The site on the bacterial ribosomal silencing factor RsfS poses a problem of mixed chemistry. Aromatic and aliphatic side chains from strands and helices lie beside acidic residues and polar loops, so a binder must cover nonpolar surface while accommodating groups that would otherwise be solvated by water.

Target sequence: MSEDFDHRVTLFLRAVTAKKAQDVVALDVRGLTSIADCFILCHGTSSRQVSAIADHVERELRKRRIRPLSVEGASEGQWVLLDYGDVVVHVFFESTRRLYDLEGLWSDAPRLPLPAARRTRAPSRRRSAAPVEPLDGQ

Starting design, a 63-residue minibinder: SNSEAYRRLVKYVNLAGKYEYGEISREEFIEFIEEFLEEYGEELPEQFKKKVEEKLKELKESQ

The two are predicted to dock like this:
């Protein structure tokens, strides 16, 4: 892992964890997709909180002159996507996070440590096909 | 591109909420979904594409 990648991800994680974002997860998706290098996932317990978390992240990163390429869903607050190119931040409403289950889709991605968390055991490396979800309907 | 496909999926999820609260019409939502699938459907993970296709079928059949 390059020092620049780890440093950049840490800046994003600090911005995300500074507000009441819940269950923050960082996935190293290099080699698994061309969309980004890292996905950061979190959720809020209301659409208003989701929008507030996303707005806070954007403002914190702007202080460091980091601006998104695009933002989707910020006013609605069901799923906010903040696209910074190499890092994509997903701020979900809680039930939407469970429905789309990006953690399951990317289960082969190593999890990156959070800035204030104690280190855990190194994640196991395994490969899986993208899952075909159960027929629970939409 | 794949990143645009995900951005459009996120738009879809937020529009589905608006539809459920009556803020957009069934016809408006169908039109969005058809354009979304035509332009980006092959770039989506299959499980997400299936969810969107199932919703479209449901919307058309309940007319």
């Amino acid at each position: 892992m390059s020092e620049d990648f780890d440093h950049r991800v840490t800046l994003f994680l600090r911005a995300v964890t500074a507000k009441k974002a819940q269950d923050v997860v960082a996935l190293d998706v290099r080699g698994l997709t061309s969309i980004a290098d890292c996905f950061i996932l979190c959720h809020g317990t209301s659409s208003r909180q989701v929008s507030a978390i996303a707005d806070h992240v954007e403002r914190e990163l702007r202080k460091r002159r980091i601006r998104p390429l695009s933002v989707e869903g910020a006013s609605e607050g069901q799923w906010v996507l903040l696209d910074y190119g190499d890092v994509v931040v997903h701020v979900f409403f809680e039930s939407t996070r469970r429905l789309y289950d990006l953690e399951g889709l990317w289960s082969d991605a190593p999890r990156l440590p959070l800035p204030a968390a104690r280190r855990t055991r190194a994640p196991s490396r395994r490969r899986s096909a993208a899952p075909v979800e159960p027929l629970d309907g939409q | 591109s794949n990143s645009e496909a995900y951005r459009r999926l996120v738009k879809y999820v937020n529009l589905a909420g608006k539809y459920e609260y009556g803020e957009i019409s069934r016809e408006e939502f169908i039109e969005f979904i058809e354009e979304f699938l035509e332009e980006y459907g092959e770039e989506l993970p299959e499980q997400f594409k299936k969810k969107v296709e199932e919703k479209l079928k449901e919307l058309k059949e309940s007319q």

All structures and outcomes described here are model predictions, untested by experiment. Each mutant is made from, and compared with, the best design so far, called the reference. Replacements are always in the binder.

## Mutant 1: F48I/K51E

In the binder's third helix, F48 lies against target Y100, L102 and L105, and K51 against Y100. The mutant is predicted to bind much more weakly and is discarded. I48 reaches only Y100, and E51 makes no stable contact. Poorer coverage of this hydrophobic patch is a likely cause, although the two replacements cannot be separated.

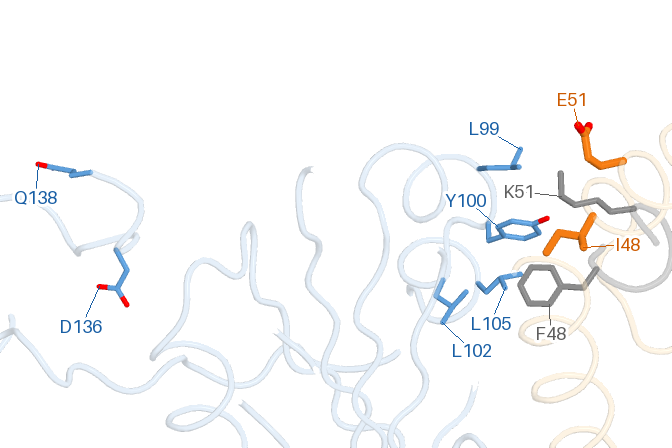
F48I/K51E near target Y100, L102 and L105, with old side chains in gray, new ones in orange and target residues in blue. Throughout, dashed lines are the polar contacts of just the one model drawn; the text counts only contacts that most of the models share.

## Mutant 2: R7A/Q47E

R7, in the first helix, forms a salt bridge with target E72, while Q47, in the third, grazes Y100 and L105. This pair ranks far lower and is dropped. A7 only brushes E72 and L81, E47 has no steady partner, and the binder shifts. Trading a salt bridge for extra negative charge plausibly suits this acidic target poorly.

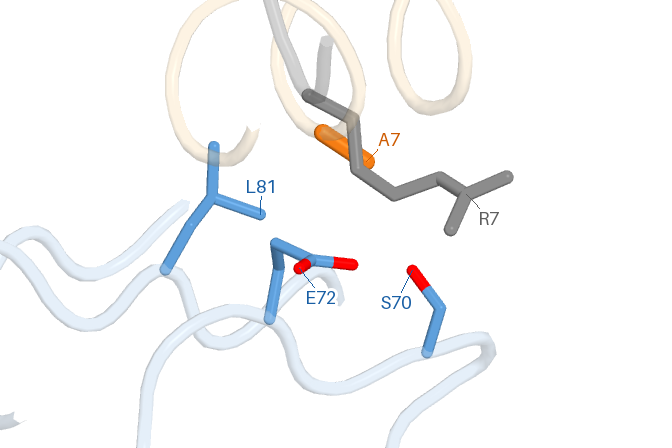
R7A beside target S70, E72 and L81.

## Mutant 3: L9I

L9, in the first helix, rests on target W79. Its replacement is predicted to be strongly deleterious, so leucine stays. I9 still meets W79, but the binder moves, and its R7, V10 and K11 lose their packing against target E72. Branching at the β-carbon may disturb how the helix sits.

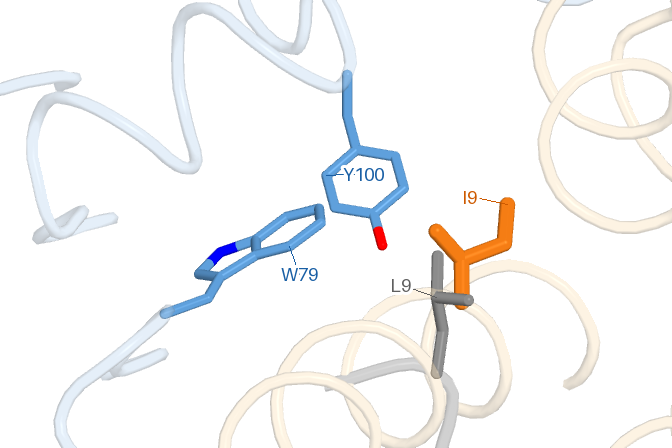
L9I with target W79 and Y100.

## Mutant 4: V10S

V10 sits on the target's strands, touching E72, W79 and L81. The serine mutant ranks lower and is not kept. S10 hydrogen-bonds to the W79 backbone and still touches W79 and L81, but loses E72. The new bond apparently fails to repay the loss of nonpolar bulk.

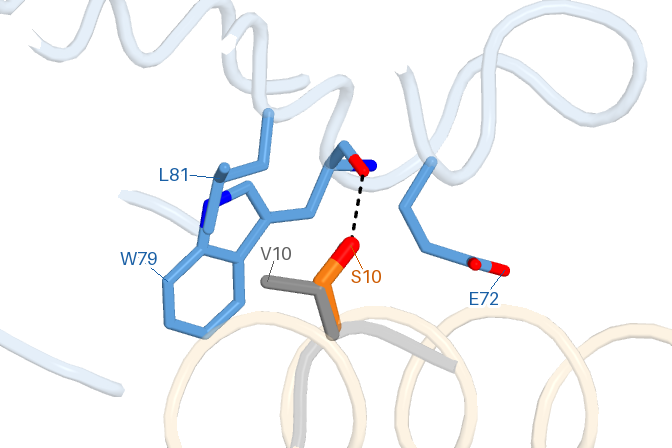
V10S among target E72, W79 and L81.

## Mutant 5: F48Y

F48 covers target Y100, L102 and L105. With tyrosine here, the design is predicted to bind more tightly and becomes the reference. Y48 keeps Y100 and L105, eases away from L102, and hydrogen-bonds to the Y100 backbone. The gain probably comes from adding a polar anchor while preserving the aromatic ring, which isoleucine lacked.

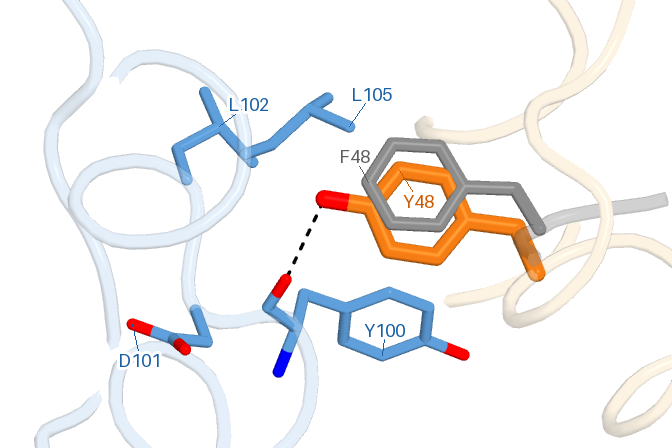
F48Y with target Y100, D101, L102 and L105.

## Mutant 6: N2D/V10I

N2, at the start of the first helix, now only skims target I35, and V10 contacts E72, W79 and L81. Together the replacements rank far lower, and neither is retained. D2 has no stable contact, I10 keeps valine's partners, and binder K11 leaves target E72. The larger isoleucine may crowd the interface, but the aspartate could also be responsible.

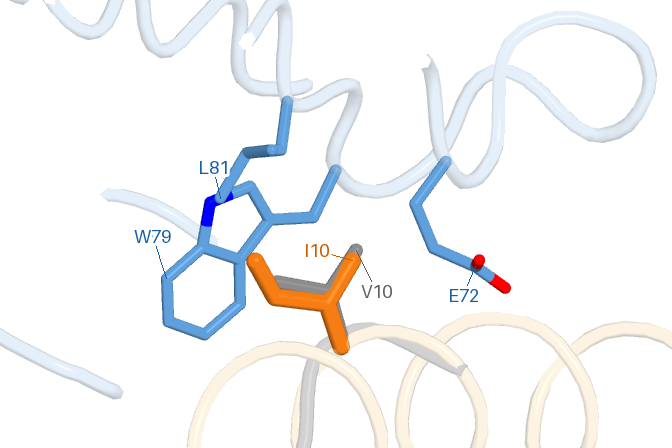
V10I against target E72, W79 and L81.

## Mutant 7: N14E

N14, in the first helix, touches target E76 and hydrogen-bonds to the backbone of Q78 and W79. Predicted binding is much weaker with glutamate, and the reference stands. E14 bonds to target S75 instead and remains beside E76. It probably suffers both from losing the backbone bonds and from placing a carboxylate near another acid.

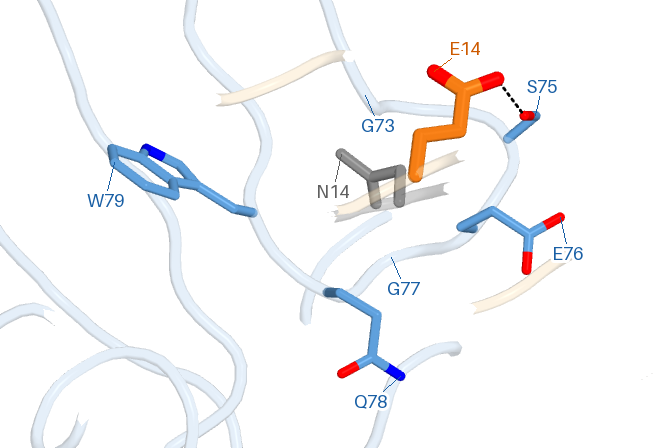
N14E at target S75, E76, Q78 and W79.

## Mutant 8: V13F

V13, also in the first helix, lies against target W79 and Y100. The replacement is predicted to be severely deleterious and is set aside. The mutant cannot be placed reliably on the target, so its contacts are unknown. A phenyl ring may be too large for the space beside these aromatics.

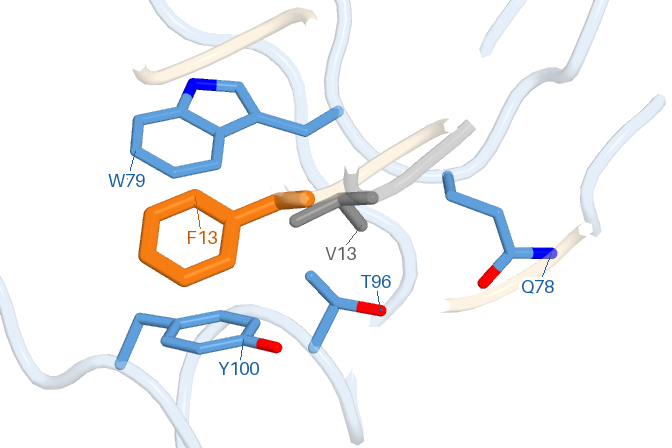
V13F near target Q78, W79, T96 and Y100.

## Mutant 9: N14D/P45N

N14 bonds to the backbone of target Q78 and W79, while P45, in a binder loop, touches L105. The double mutant ranks far lower and is abandoned, with no dependable binding mode to inspect. Aspartate, like glutamate, lacks asparagine's side-chain hydrogen-bond donor, though losing the rigid proline may also matter.

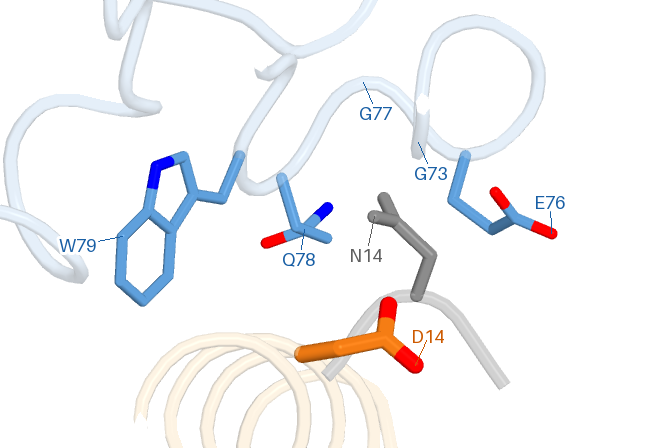
N14D near target E76, Q78 and W79.

## Mutant 10: Y6F

Y6, in the first helix, leans on target I35. Removing its hydroxyl is predicted to be neutral, and the reference keeps tyrosine. F6 retains I35 and also reaches W79 and W106, without a net gain. Either ring seems adequate for this nonpolar surface.

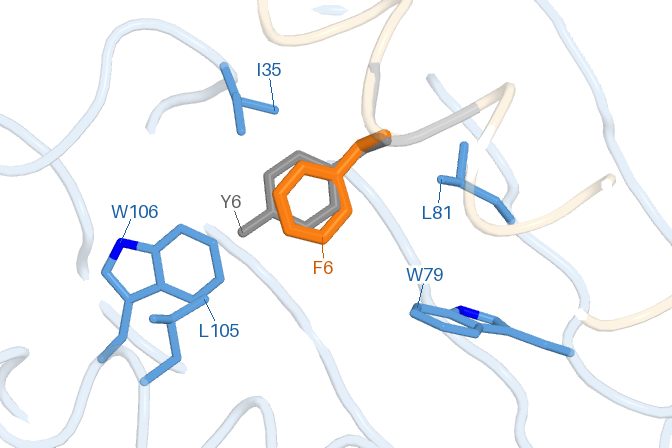
Y6F with target I35, W79 and W106.

## Mutant 11: S1Y/S3D

At the binder's N-terminus, S1 has no steady contact and S3 lightly touches target I35. This mutant is predicted to bind far more weakly and is not pursued. Both new residues contact I35, but D3 also comes close to target D83. Repulsion between these acids may outweigh the added packing, although the tyrosine's effect is not isolated.

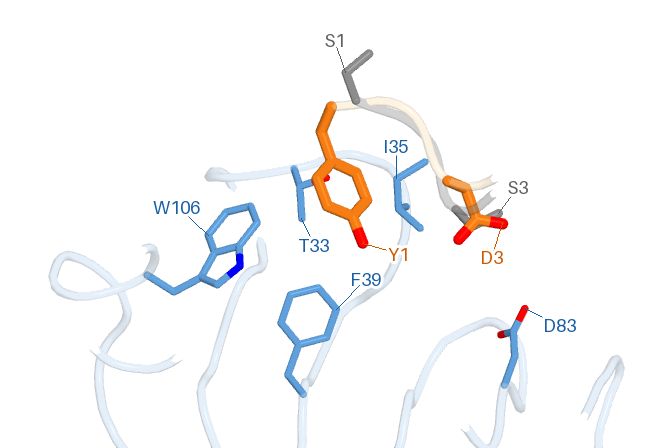
S1Y/S3D near target T33, I35 and D83.

## Mutant 12: S3T/K11E

S3 grazes target I35, and K11, in the first helix, lies along E72. The combination ranks far lower, leaving the reference unchanged. T3 touches I35 as lightly as serine did, whereas E11 loses its target contact. Charge reversal next to E72 is the likelier cause, though neither replacement is tested alone.

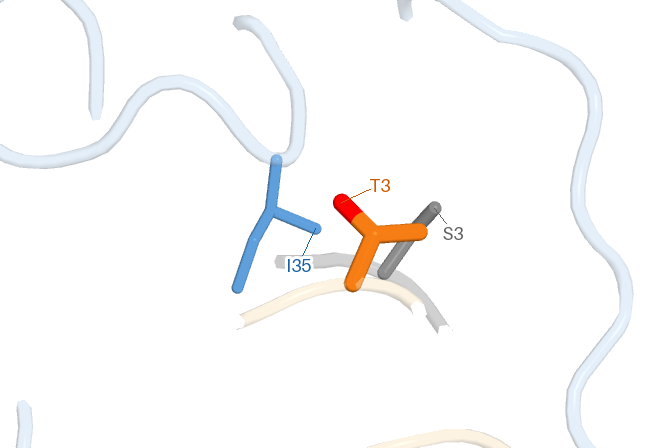
S3T beside target I35.

## Mutant 13: K11H/V13G

K11 contacts target E72, and V13 contacts W79 and Y100. These replacements are predicted to be highly deleterious and are discarded. H11 does not hold E72, G13 scarcely reaches either ring, and binder Y6 gains contacts with target L81 and H90. Glycine probably leaves a gap and weakens the helix, while mostly neutral histidine is a poor substitute for lysine.

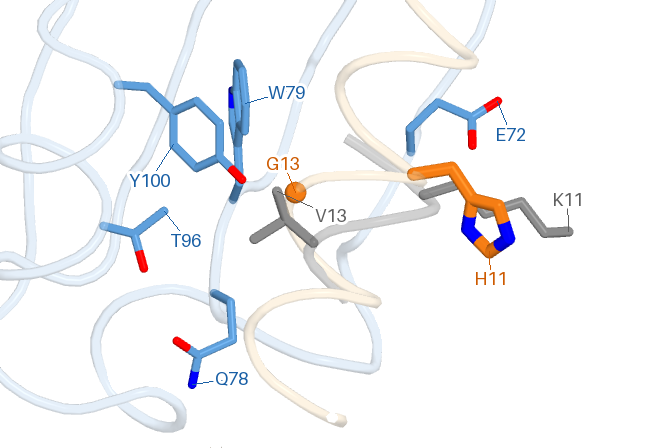
K11H/V13G with target E72, W79 and Y100.

## Mutant 14: N2E/Y21K

At opposite ends of the first helix, N2 brushes target I35 and Y21 has no stable contact. The mutant ranks higher, and both replacements enter the reference. E2 hydrogen-bonds to target T33 and S34 and lies against I35, while K21 forms a salt bridge with E76. The longer glutamate seems to reach a loop that aspartate missed, and lysine complements an exposed acid. Either or both may account for the gain.

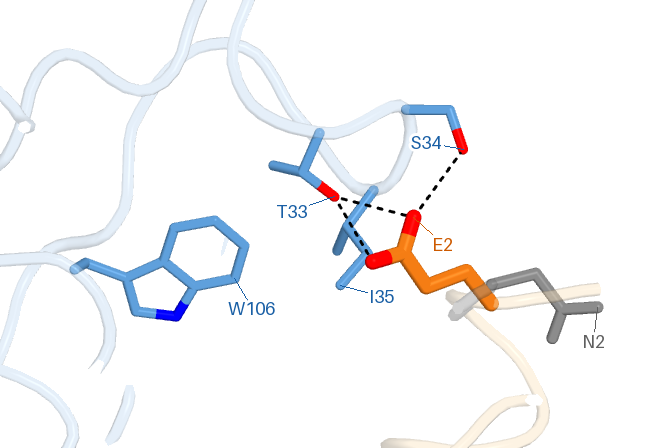
N2E at target T33, S34 and I35.

## Mutant 15: Q47K

Q47 makes only glancing contact with target L105. The lysine mutant ranks about the same, so glutamine remains. K47 lies more fully against L105 but forms no salt bridge. Extra contact at this edge of the interface appears to be worth little.

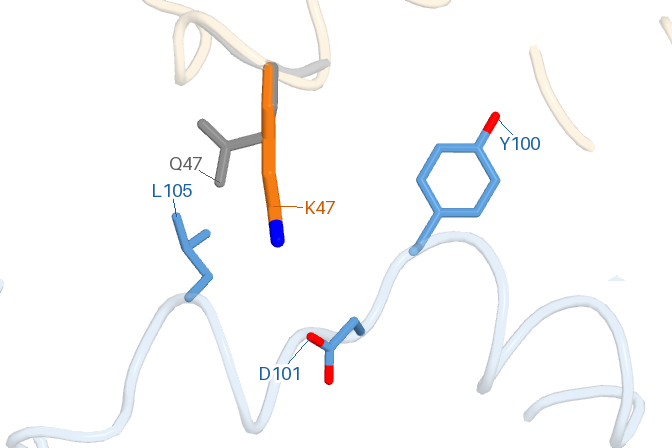
Q47K near target Y100, D101 and L105.

## Mutant 16: G17S

G17, in the first helix, is barely in contact with target E76. Serine is predicted to be beneficial and is carried into the reference. S17 hydrogen-bonds to E76 and fits against both E76 and Q78. It likely fills a small polar gap, and may also steady the helix relative to glycine.

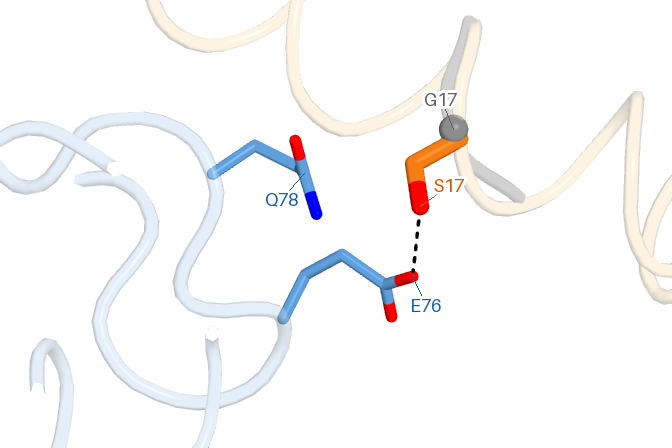
G17S with target E76 and Q78.

## Mutant 17: V13Y/Q47E

V13 rests on target W79 and Y100, and Q47 skims L105. Much weaker binding is predicted for this pair, which is not adopted. No reliable arrangement of the complex emerges. The resemblance to V13F suggests that a ring does not fit at position 13, although E47 may contribute.

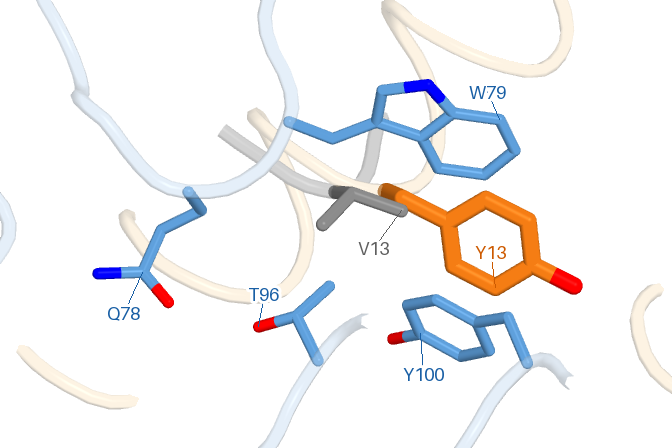
V13Y near target Q78, W79, T96 and Y100.

## Mutant 18: K11R

K11 runs alongside target E72. Arginine is predicted to be neutral, and lysine is retained. R11 preserves the contact and adds a salt bridge to E72. Given the mutants containing glutamate or histidine here, a long cationic side chain seems to matter more than this particular ion pair.

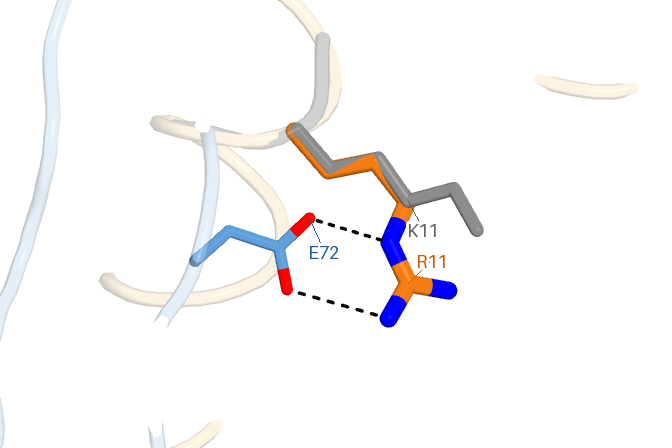
K11R beside target E72.

## Mutant 19: E2L/S3E

E2 hydrogen-bonds to target T33 and touches I35, while S3 grazes I35 and D83. The mutant ranks lower and is not kept. L2 and E3 both contact I35, but the bond to T33 is gone, and binder R7 moves from target L81 to E72. The lost bond or an added acid in the vicinity of D83 could explain the decline.

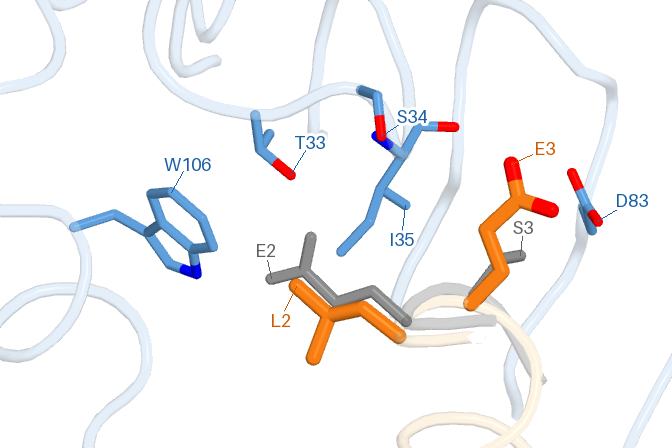
E2L/S3E near target T33, S34, I35 and D83.

## The final design and what the site favors

The best design overall is mutant 16, which carries N2E/G17S/Y21K/F48Y. It ranks far higher than the starting design, and its interface is modelled with confidence.

Final sequence: SESEAYRRLVKYVNLASKYEKGEISREEFIEFIEEFLEEYGEELPEQYKKKVEEKLKELKESQ

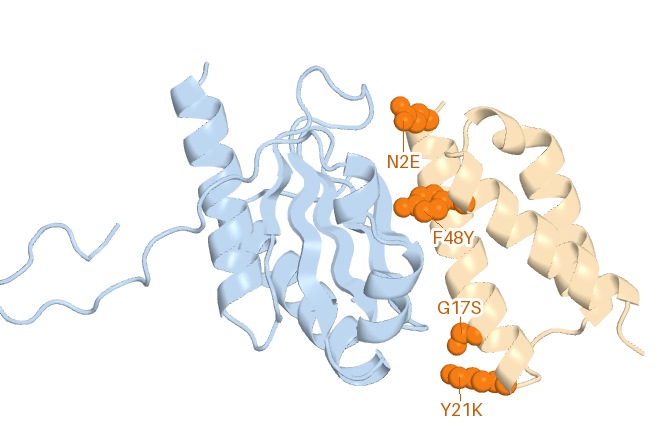
The final complex, with the target in pale blue, the binder in pale orange and the side chains that differ from the start as orange spheres.

The predictions favor a closely fitted nonpolar center on the binder's first helix, with L9, V10 and V13 gathered around target W79 and extending to L81 and Y100. Position 9 prefers leucine to its isomer, and valine is the best residue tried at 10 and 13. Position 6 accepts tyrosine or phenylalanine against target I35. In the third helix, position 48 does best with tyrosine, which covers target Y100, L102 and L105 and bonds to the backbone, flanked by binder P45 and K51.

Around this center, the predictions favor polar groups with specific partners: asparagine at 14 for the backbone of target Q78 and W79, and serine at 17 for E76. Glutamate at 2, reaching target T33, and lysine at 21, pairing with E76, are supported as a pair. Long basic residues suit positions 7 and 11, where the final R7 forms a salt bridge with target D83 and K11 lies against E72.

The predictions argue against rings at 13, serine at 10 and an acid at 14. Evidence from paired replacements also cautions against glycine at 13, losing the ring at 48, and acids at 3, 11, 47 or 51. Added contacts alone do not assure tighter predicted binding, and are most promising where they leave the central packing and backbone hydrogen bonds intact.